Substitutions in a minibinder against a PaaI family thioesterase

The target is a PaaI family thioesterase from a Paracoccaceae bacterium: MEQGAGSVYSHNKEVPEMTGLEIIQGMQKGQFPPPPIAELLNFSLQSVTKGRVVFKGTPTWKCTNPMGTVHGGWYGTILDSTMACSVITELPPGKQFTTLEFKVNLIRPIPLNFEVFAEGKVIHLGNTTAVAEANIHDSKGKVYALGTSTGVIFSPRI

The starting binder has 79 residues: MTDFEKAYRILLARYPDKDPREIFAFLVSMLLALKDADDDDDNPPAYIDEDGRFYYANGFSPLEVPPEVVELMLEEARQ

This is the structural model for those sequences.
Amino acid sequence: MEQGAGSVYSHNKEVPEMTGLEIIQGMQKGQFPPPPIAELLNFSLQSVTKGRVVFKGTPTWKCTNPMGTVHGGWYGTILDSTMACSVITELPPGKQFTTLEFKVNLIRPIPLNFEVFAEGKVIHLGNTTAVAEANIHDSKGKVYALGTSTGVIFSPRI
Amino acid sequence: MTDFEKAYRILLARYPDKDPREIFAFLVSMLLALKDADDDDDNPPAYIDEDGRFYYANGFSPLEVPPEVVELMLEEARQ
């Protein structure tokens, strides 16, 4: 756990004064670059409101395990990103969030090149900890996975 | 050969410029989607249209799949 390492946006002098919601909205609107992992794994922000974030993603064949199915890590990465961003949207300026633990329940295999949505929401927002949950579903509401996450809210030293 | 292996060989020949691992992963994805659709689910992830063409539920098909391959994969899904 970093105790004040800053962020990928440390060169943007406006970011320290922005709420977490404004930062995530900025990513969605293209004011800030998306997290590199999202580009690598082919997912992106779809919608952002306070305490609730939706990513959309489409796993490609390079996201597969040796058996040819979508890797559990793909599910885990989009869920982790979704839950973390959901918590961040609740944070005042100068606060950051880092994940301590998350769990994923894999329910159904996601077909390759098939668009799904990871929808996250904050369950608990304390002074120092937060808990979020998320699911992966398709446009018809069929659920492919569930996730929960706990992390720490902190103020970076700089 | 299994019906999966026959389908794989057909698609390898049809798409010689694609990575064989991509073709394998597609067939696995197709198989799993067809098995899920066969479970009498109200919201299947895939379907076969009136002309025998394979689609995911969102209307997308990442590869053109010959009817012969669709038949092989339907039989494989019933195993």

The site is mostly loops. The binder's second helix and the loop before it run past target W61, G68, T69, P109 and L112. Its second strand and the following loop cover target P111 through F114, while a polar stretch meets target D138, K140 and K142. Every structure and effect on binding here is computed, a judgment of a modelled interface rather than a measurement. Each variant is built on and compared with the template, the best design so far.

1. What does F26A do, removing a ring from the binder's second helix that only grazes target L112? Prediction: computed binding is about unchanged. Alanine grazes L112 too, so the ring probably adds little to the interface. The starting design remains the template.

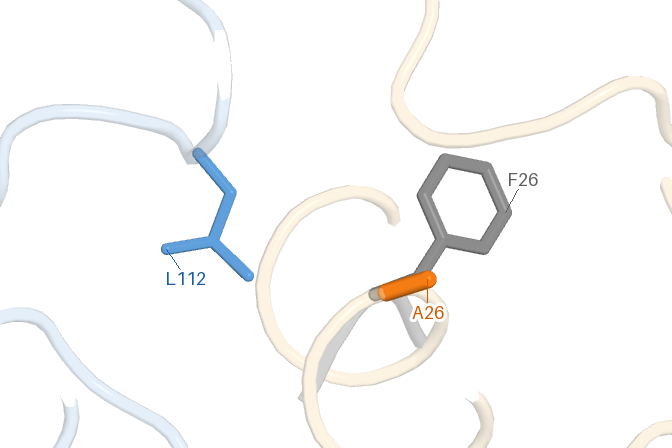
F26A beside target L112, with the old side chain gray, the new one orange and the target's residues blue. Throughout, dashed lines are the polar contacts of just the one model drawn; the text counts only contacts that most of the models share.

2. Binder D19, in a loop, rests on target W61, and F24, in the second helix, brushes target P66, M67 and G68. What follows from D19E with F24V? Prediction: computed binding goes down, and the variant is dropped. It has no reliable placement on the target. A longer acid may fit poorly beside W61, or the branched valine may unsettle the helix; the pair cannot tell us which.

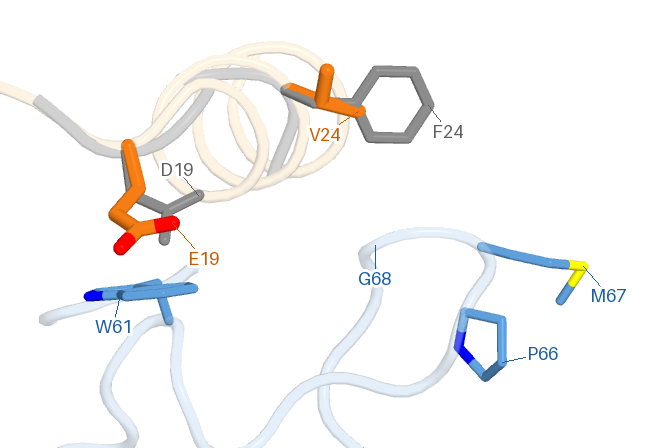
D19E and F24V with target W61, P66, M67 and G68.

3. Binder S29, in the second helix, lies against target L112 and hydrogen-bonds to its backbone, while loop residue F60 lies on target N113. How do S29L and F60I fare? Prediction: the variant is predicted to bind far worse, with no trustworthy pose, and is set aside. Leucine is bulkier than serine and cannot make its side-chain hydrogen bond, a plausible cause, though F60I may contribute.

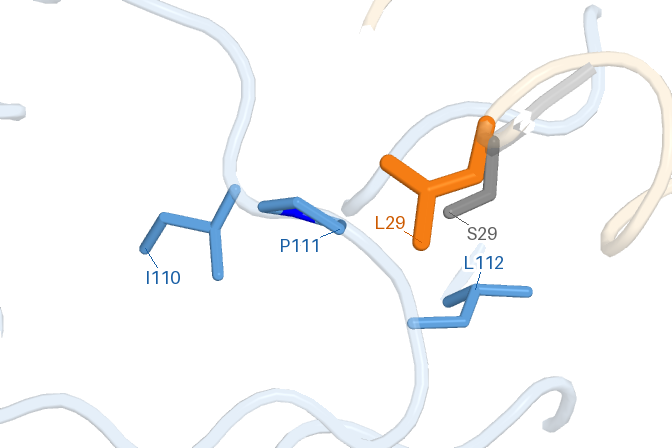
S29L laid onto the template's pose, near target I110, P111 and L112.

4. Binder D36, in the second helix, forms a salt bridge with target K142. Loop residue N43 hydrogen-bonds to target D138 and the K140 backbone, leans on K140, and bonds through its own backbone to K142. What about D36E with N43P? Prediction: predicted affinity holds about level, and the template stays. Glutamate keeps the salt bridge, while proline keeps only the backbone bond to K142, suggesting that the asparagine side chain is dispensable.

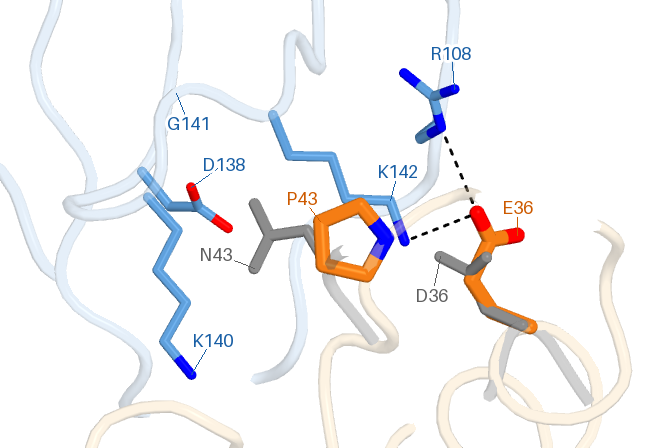
N43P and D36E with target R108, D138, K140, G141 and K142.

5. Binder E22, in the second helix, sits against target W61, and N43 bonds to target D138, K140 and K142. What happens with E22D and N43D? Prediction: computed binding goes down sharply, no dependable pose emerges, and neither substitution is kept. The shorter D22 may fall short of W61, and D43 would bring a negative charge close to D138. Either could be responsible.

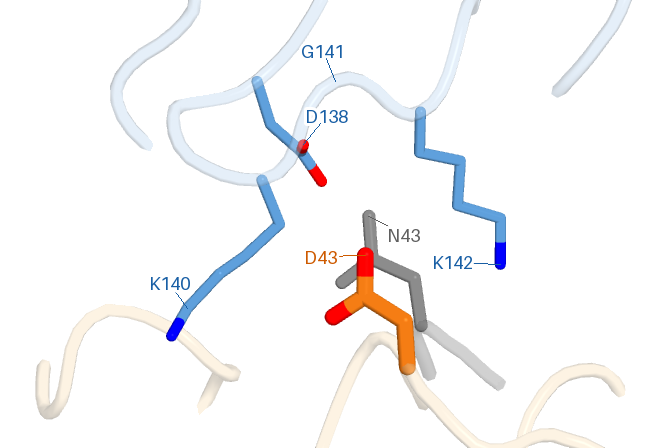
N43D laid onto the template's pose, near target D138, K140, G141 and K142.

6. What does N43A do alone, cutting that same asparagine beside target D138, K140 and K142 back to a methyl group? Prediction: the variant scores about even with the template, which stays. Alanine still touches K140 but makes none of the hydrogen bonds. As with proline, those bonds appear to be worth little, perhaps because water can satisfy the same polar groups.

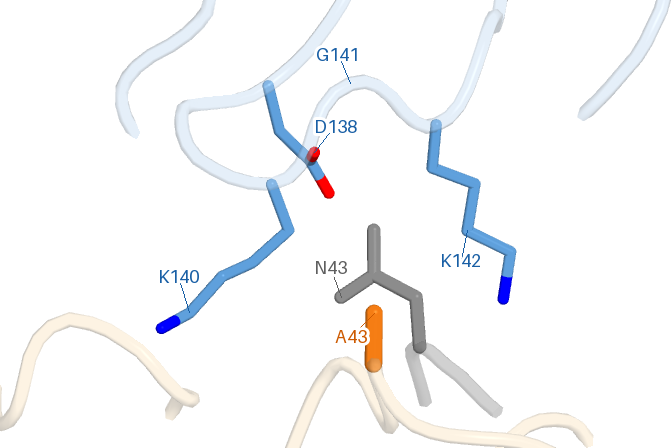
N43A with target D138, K140, G141 and K142.

7. Binder F60 lies on target N113. What comes of F60H, a smaller and more polar ring? Prediction: computed binding hardly moves, and the substitution is not adopted. Histidine makes no lasting contact with the target, so this packing seems optional. That shifts suspicion in variant 3 toward S29L, although isoleucine at 60 is never tested alone.

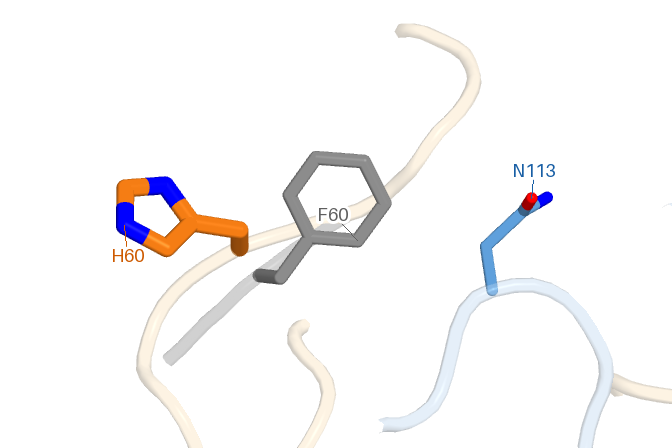
F60H beside target N113.

8. Binder Y56, on the second strand, covers target P111 and F114 and hydrogen-bonds to the L112 backbone. Its loop neighbor A57 just reaches F114. What do Y56L and A57S do? Prediction: predicted affinity rises, and this variant becomes the template. Leucine keeps only the F114 contact, and serine still just skims F114. A compact aliphatic group may sit more easily against that ring, but the contacts do not explain the gain, and neither substitution can claim it alone.

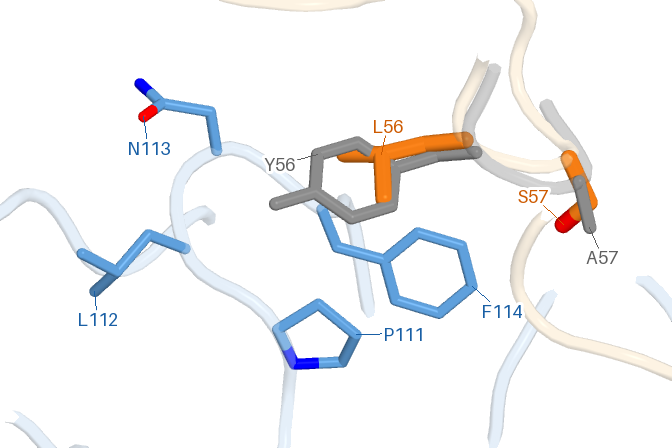
Y56L and A57S with target P111, L112, N113 and F114.

9. In this template, binder D40 leans on target K142 and forms a salt bridge with it, N43 contacts target D138, K140 and K142, and P62 rests on target N113. All sit in loops. What is the effect of D40G, N43H and P62K? Prediction: the set is predicted to diminish binding greatly and is discarded. No convincing pose remains. Glycine removes a charge partner for K142, and both glycine and the loss of proline may loosen the loops. The larger histidine could also crowd its surroundings.

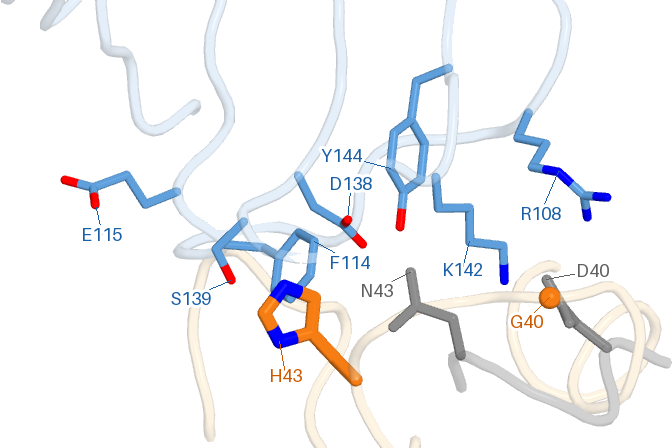
N43H and D40G laid onto the template's pose, near target D138, K142 and Y144.

10. Binder D38, late in the second helix, has no steady contact with the target. Where does D38L lead? Prediction: computed binding goes up, and L38 joins the template. Leucine also stays clear of the target, and binder D40 stops packing against K142, so the contacts offer no explanation. The benefit may be internal: leucine favors a helix more than aspartate does, and it thins a crowded run of negative charges.

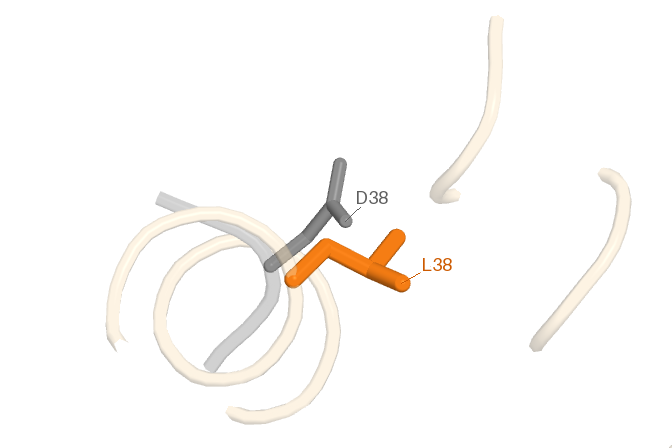
D38L, with no target residue close enough to be drawn.

11. What about K18A, in the binder loop before the second helix, where lysine makes no lasting target contact? Prediction: the variant is predicted to bind about as well as the template, which is retained. Alanine makes no contact either, so this charge probably matters little to the interface.

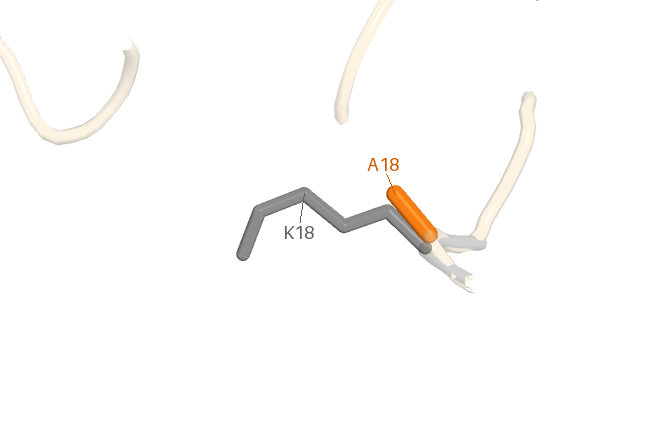
K18A, with no target residue near enough to show.

12. Binder D39, in the second helix, also stays off the target. How does D39Q compare? Prediction: predicted affinity is essentially the same, and the template keeps D39. Glutamine finds no target partner, and binder R21 loses its contact with target W61 at no evident cost. Removing an acid from this stretch is apparently not enough in itself.

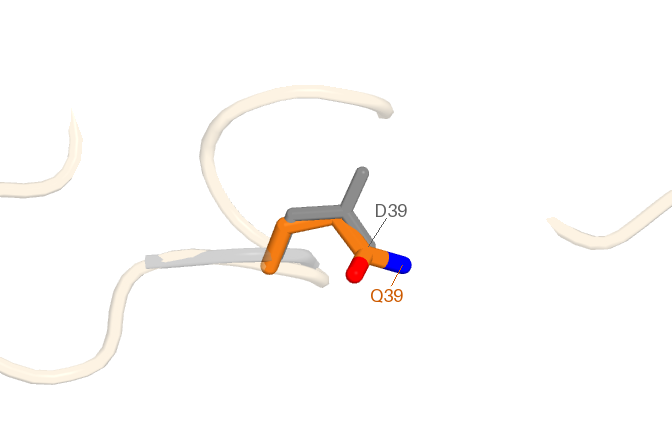
D39Q, with no target residue within drawing range.

13. Binder D19 and R21 both lie against target W61, at the start of the second helix. What do D19N and R21L bring? Prediction: the variant scores far below the template, cannot be placed with confidence, and is dropped. Aspartate often caps the start of a helix, and arginine can lie flat on a tryptophan ring. Changing both may disturb the surface that receives W61, though their shares are unknown.

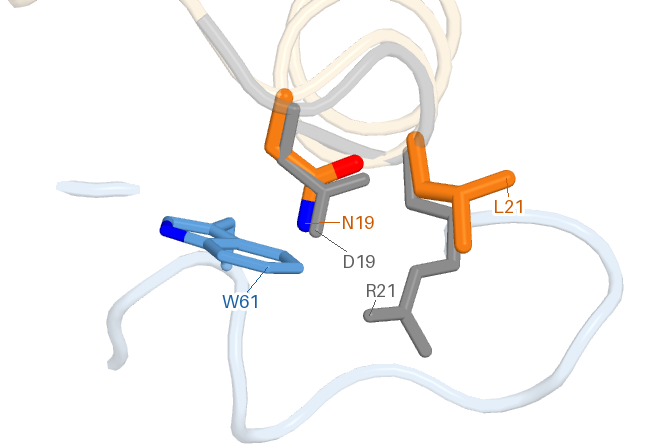
R21L and D19N laid onto the template's pose, beside target W61.

14. Binder E22 touches target W61, Y47 on the first strand has no steady target contact, and loop residue N58 makes a backbone-to-backbone hydrogen bond with target E115. What follows from E22K, Y47E and N58T? Prediction: predicted affinity falls steeply, and the template stands. The pose is too uncertain to read. Reversing the charge beside W61 is one suspect, but losing the tyrosine could weaken the binder's fold, and threonine could reshape the loop.

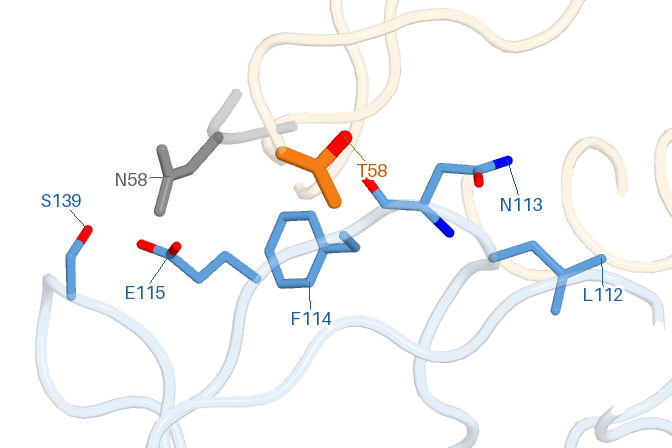
N58T laid onto the template's pose, near target N113, F114 and E115.

15. With binder E22 on target W61 and loop residue P45 on target F114, what do E22Q and P45V do? Prediction: the variant is predicted to bind much worse, has no reliable pose, and is not kept. Glutamine preserves glutamate's size but not its charge, while valine frees a backbone that proline restrains. Either might matter, though position 22 has now changed in several large losses.

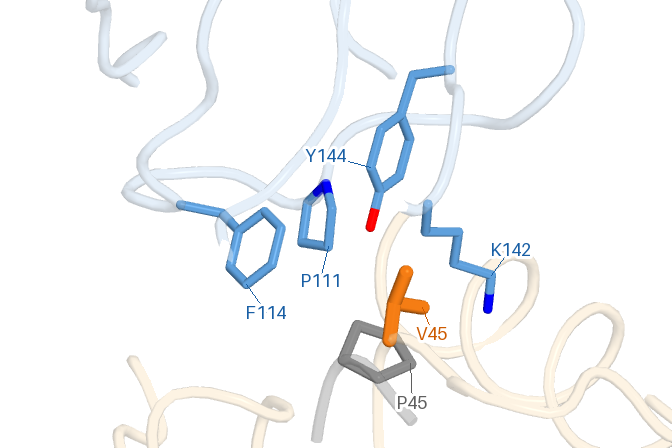
P45V with target P111, F114, K142 and Y144.

16. Binder F24 now rests on target G68, and P45 still lies on target F114. What happens when P45V is paired with F24R? Prediction: the pair is predicted to boost binding and enters the template. Arginine has no steady target contact, but valine touches both P111 and F114. Binder L56 gains contact with P111, N58 packs against F114, and Y47 hydrogen-bonds to K140. Meanwhile binder A33 leaves P111, and N43 gives up its D138 bond and its packing on K140. Fuller coverage of the nonpolar P111 and F114 patch may explain the gain, although neither substitution is isolated. Since valine is accommodated here, E22Q becomes the likelier cause of the loss in variant 15, and D19E gains some suspicion in variant 2, as F24 is evidently replaceable.

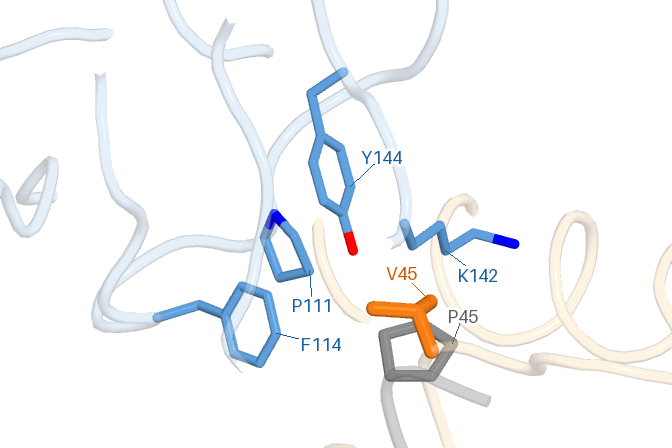
P45V with target P111, F114, K142 and Y144.

17. Binder L32, in the second helix, sits against target T69 and P109, Y47 now bonds to target K140, and P62 rests on target N113. How do L32S, Y47E and P62Q fare? Prediction: computed binding goes down a long way, leaving no credible pose, and the template is unchanged. Serine probably cannot fill leucine's nonpolar space. However, Y47E and a replacement of P62 each appear in an earlier large loss, so the blame stays open.

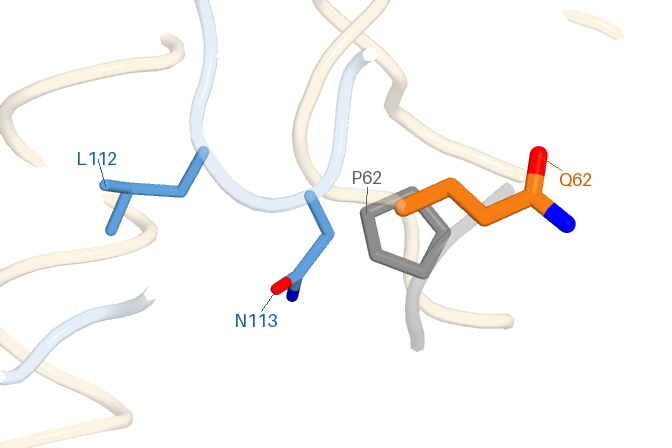
P62Q laid onto the template's pose, near target L112 and N113.

18. Binder E22 now hydrogen-bonds to target W61 as well as lying against it, and V28, in the same helix, meets target G68. What about E22W with V28L? Prediction: the variant scores well below the template, a large loss with no dependable pose, and is discarded. Tryptophan removes the carboxylate that can accept a hydrogen bond from W61. Leucine may also be too long for a close approach to the glycine backbone.

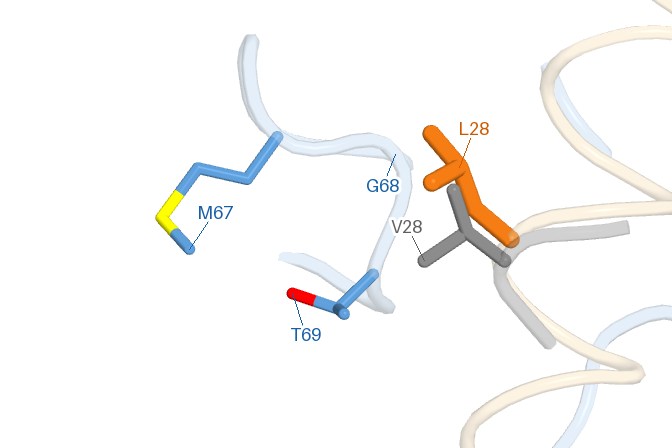
V28L with target M67, G68 and T69.

19. Binder D39 in the second helix, Y55 on the second strand and V65 in a loop all lack steady target contacts. What do D39Q, Y55R and V65P do together? Prediction: predicted affinity rises, and the variant becomes the template. None of the new side chains settles against the target. Binder N43 gains a hydrogen bond to the K140 backbone, while Y47 loses its bond to K140, an exchange that hardly explains the result. D39Q alone is neutral on an earlier template, so the gain may come from the other substitutions or the combination, perhaps through a stiffer loop or a less negative surface.

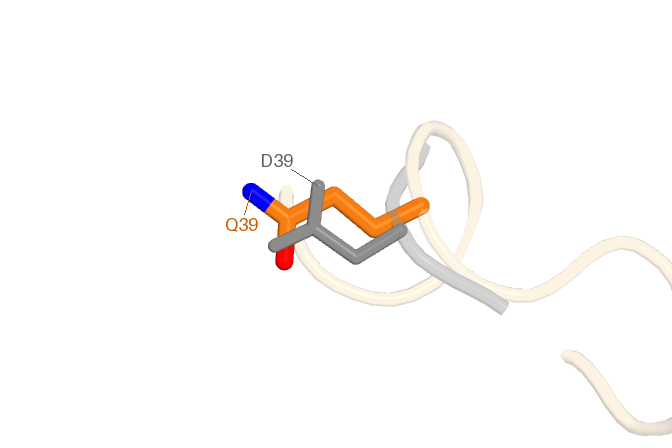
D39Q, with no target residue close enough to appear.

Variant 19 is the best design overall and is predicted to bind far better than the start, with a confidently modelled interface. It carries F24R, D38L, D39Q, P45V, Y55R, Y56L, A57S and V65P: MTDFEKAYRILLARYPDKDPREIRAFLVSMLLALKDALQDDDNPVAYIDEDGRFRLSNGFSPLEPPPEVVELMLEEARQ

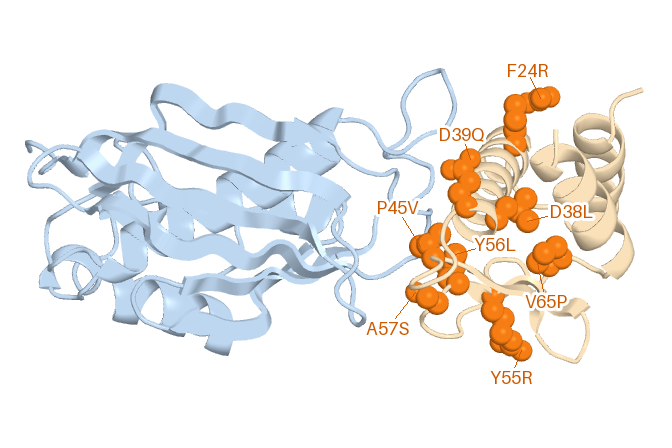
The final complex, with the target pale blue, the binder pale orange and side chains that differ from the start as orange spheres.

What does this target want? The predictions favor compact nonpolar side chains over target P111 and F114: binder L56 and V45, the latter also reaching K142 and Y144 in the final model. Along the second helix they favor keeping V28 against target G68, a small hydrogen-bonding S29 at the L112 backbone, and a nonpolar L32 on T69 and P109. Target W61 is met by binder D19, R21 and E22, with glutamate providing a hydrogen bond. Target K142 pairs with acids at binder 36 and 40, and either aspartate or glutamate appears to serve at 36. Binder N58, F60 and P62 complete the cover of F114 and N113.

The predictions leave room for alanine at binder 18, 26 or 43 and histidine at 60, and they favor some changes away from the target, notably leucine at 38. They argue most consistently against replacing E22, since every variant that does so shows a large predicted loss. They also discourage altering D19, adding bulk at 28 or 29, shrinking L32, placing an acid at 47 or beside target D138, and removing D40 or P62. Each of these warnings comes from combined substitutions, so it marks a likely risk without establishing a single cause.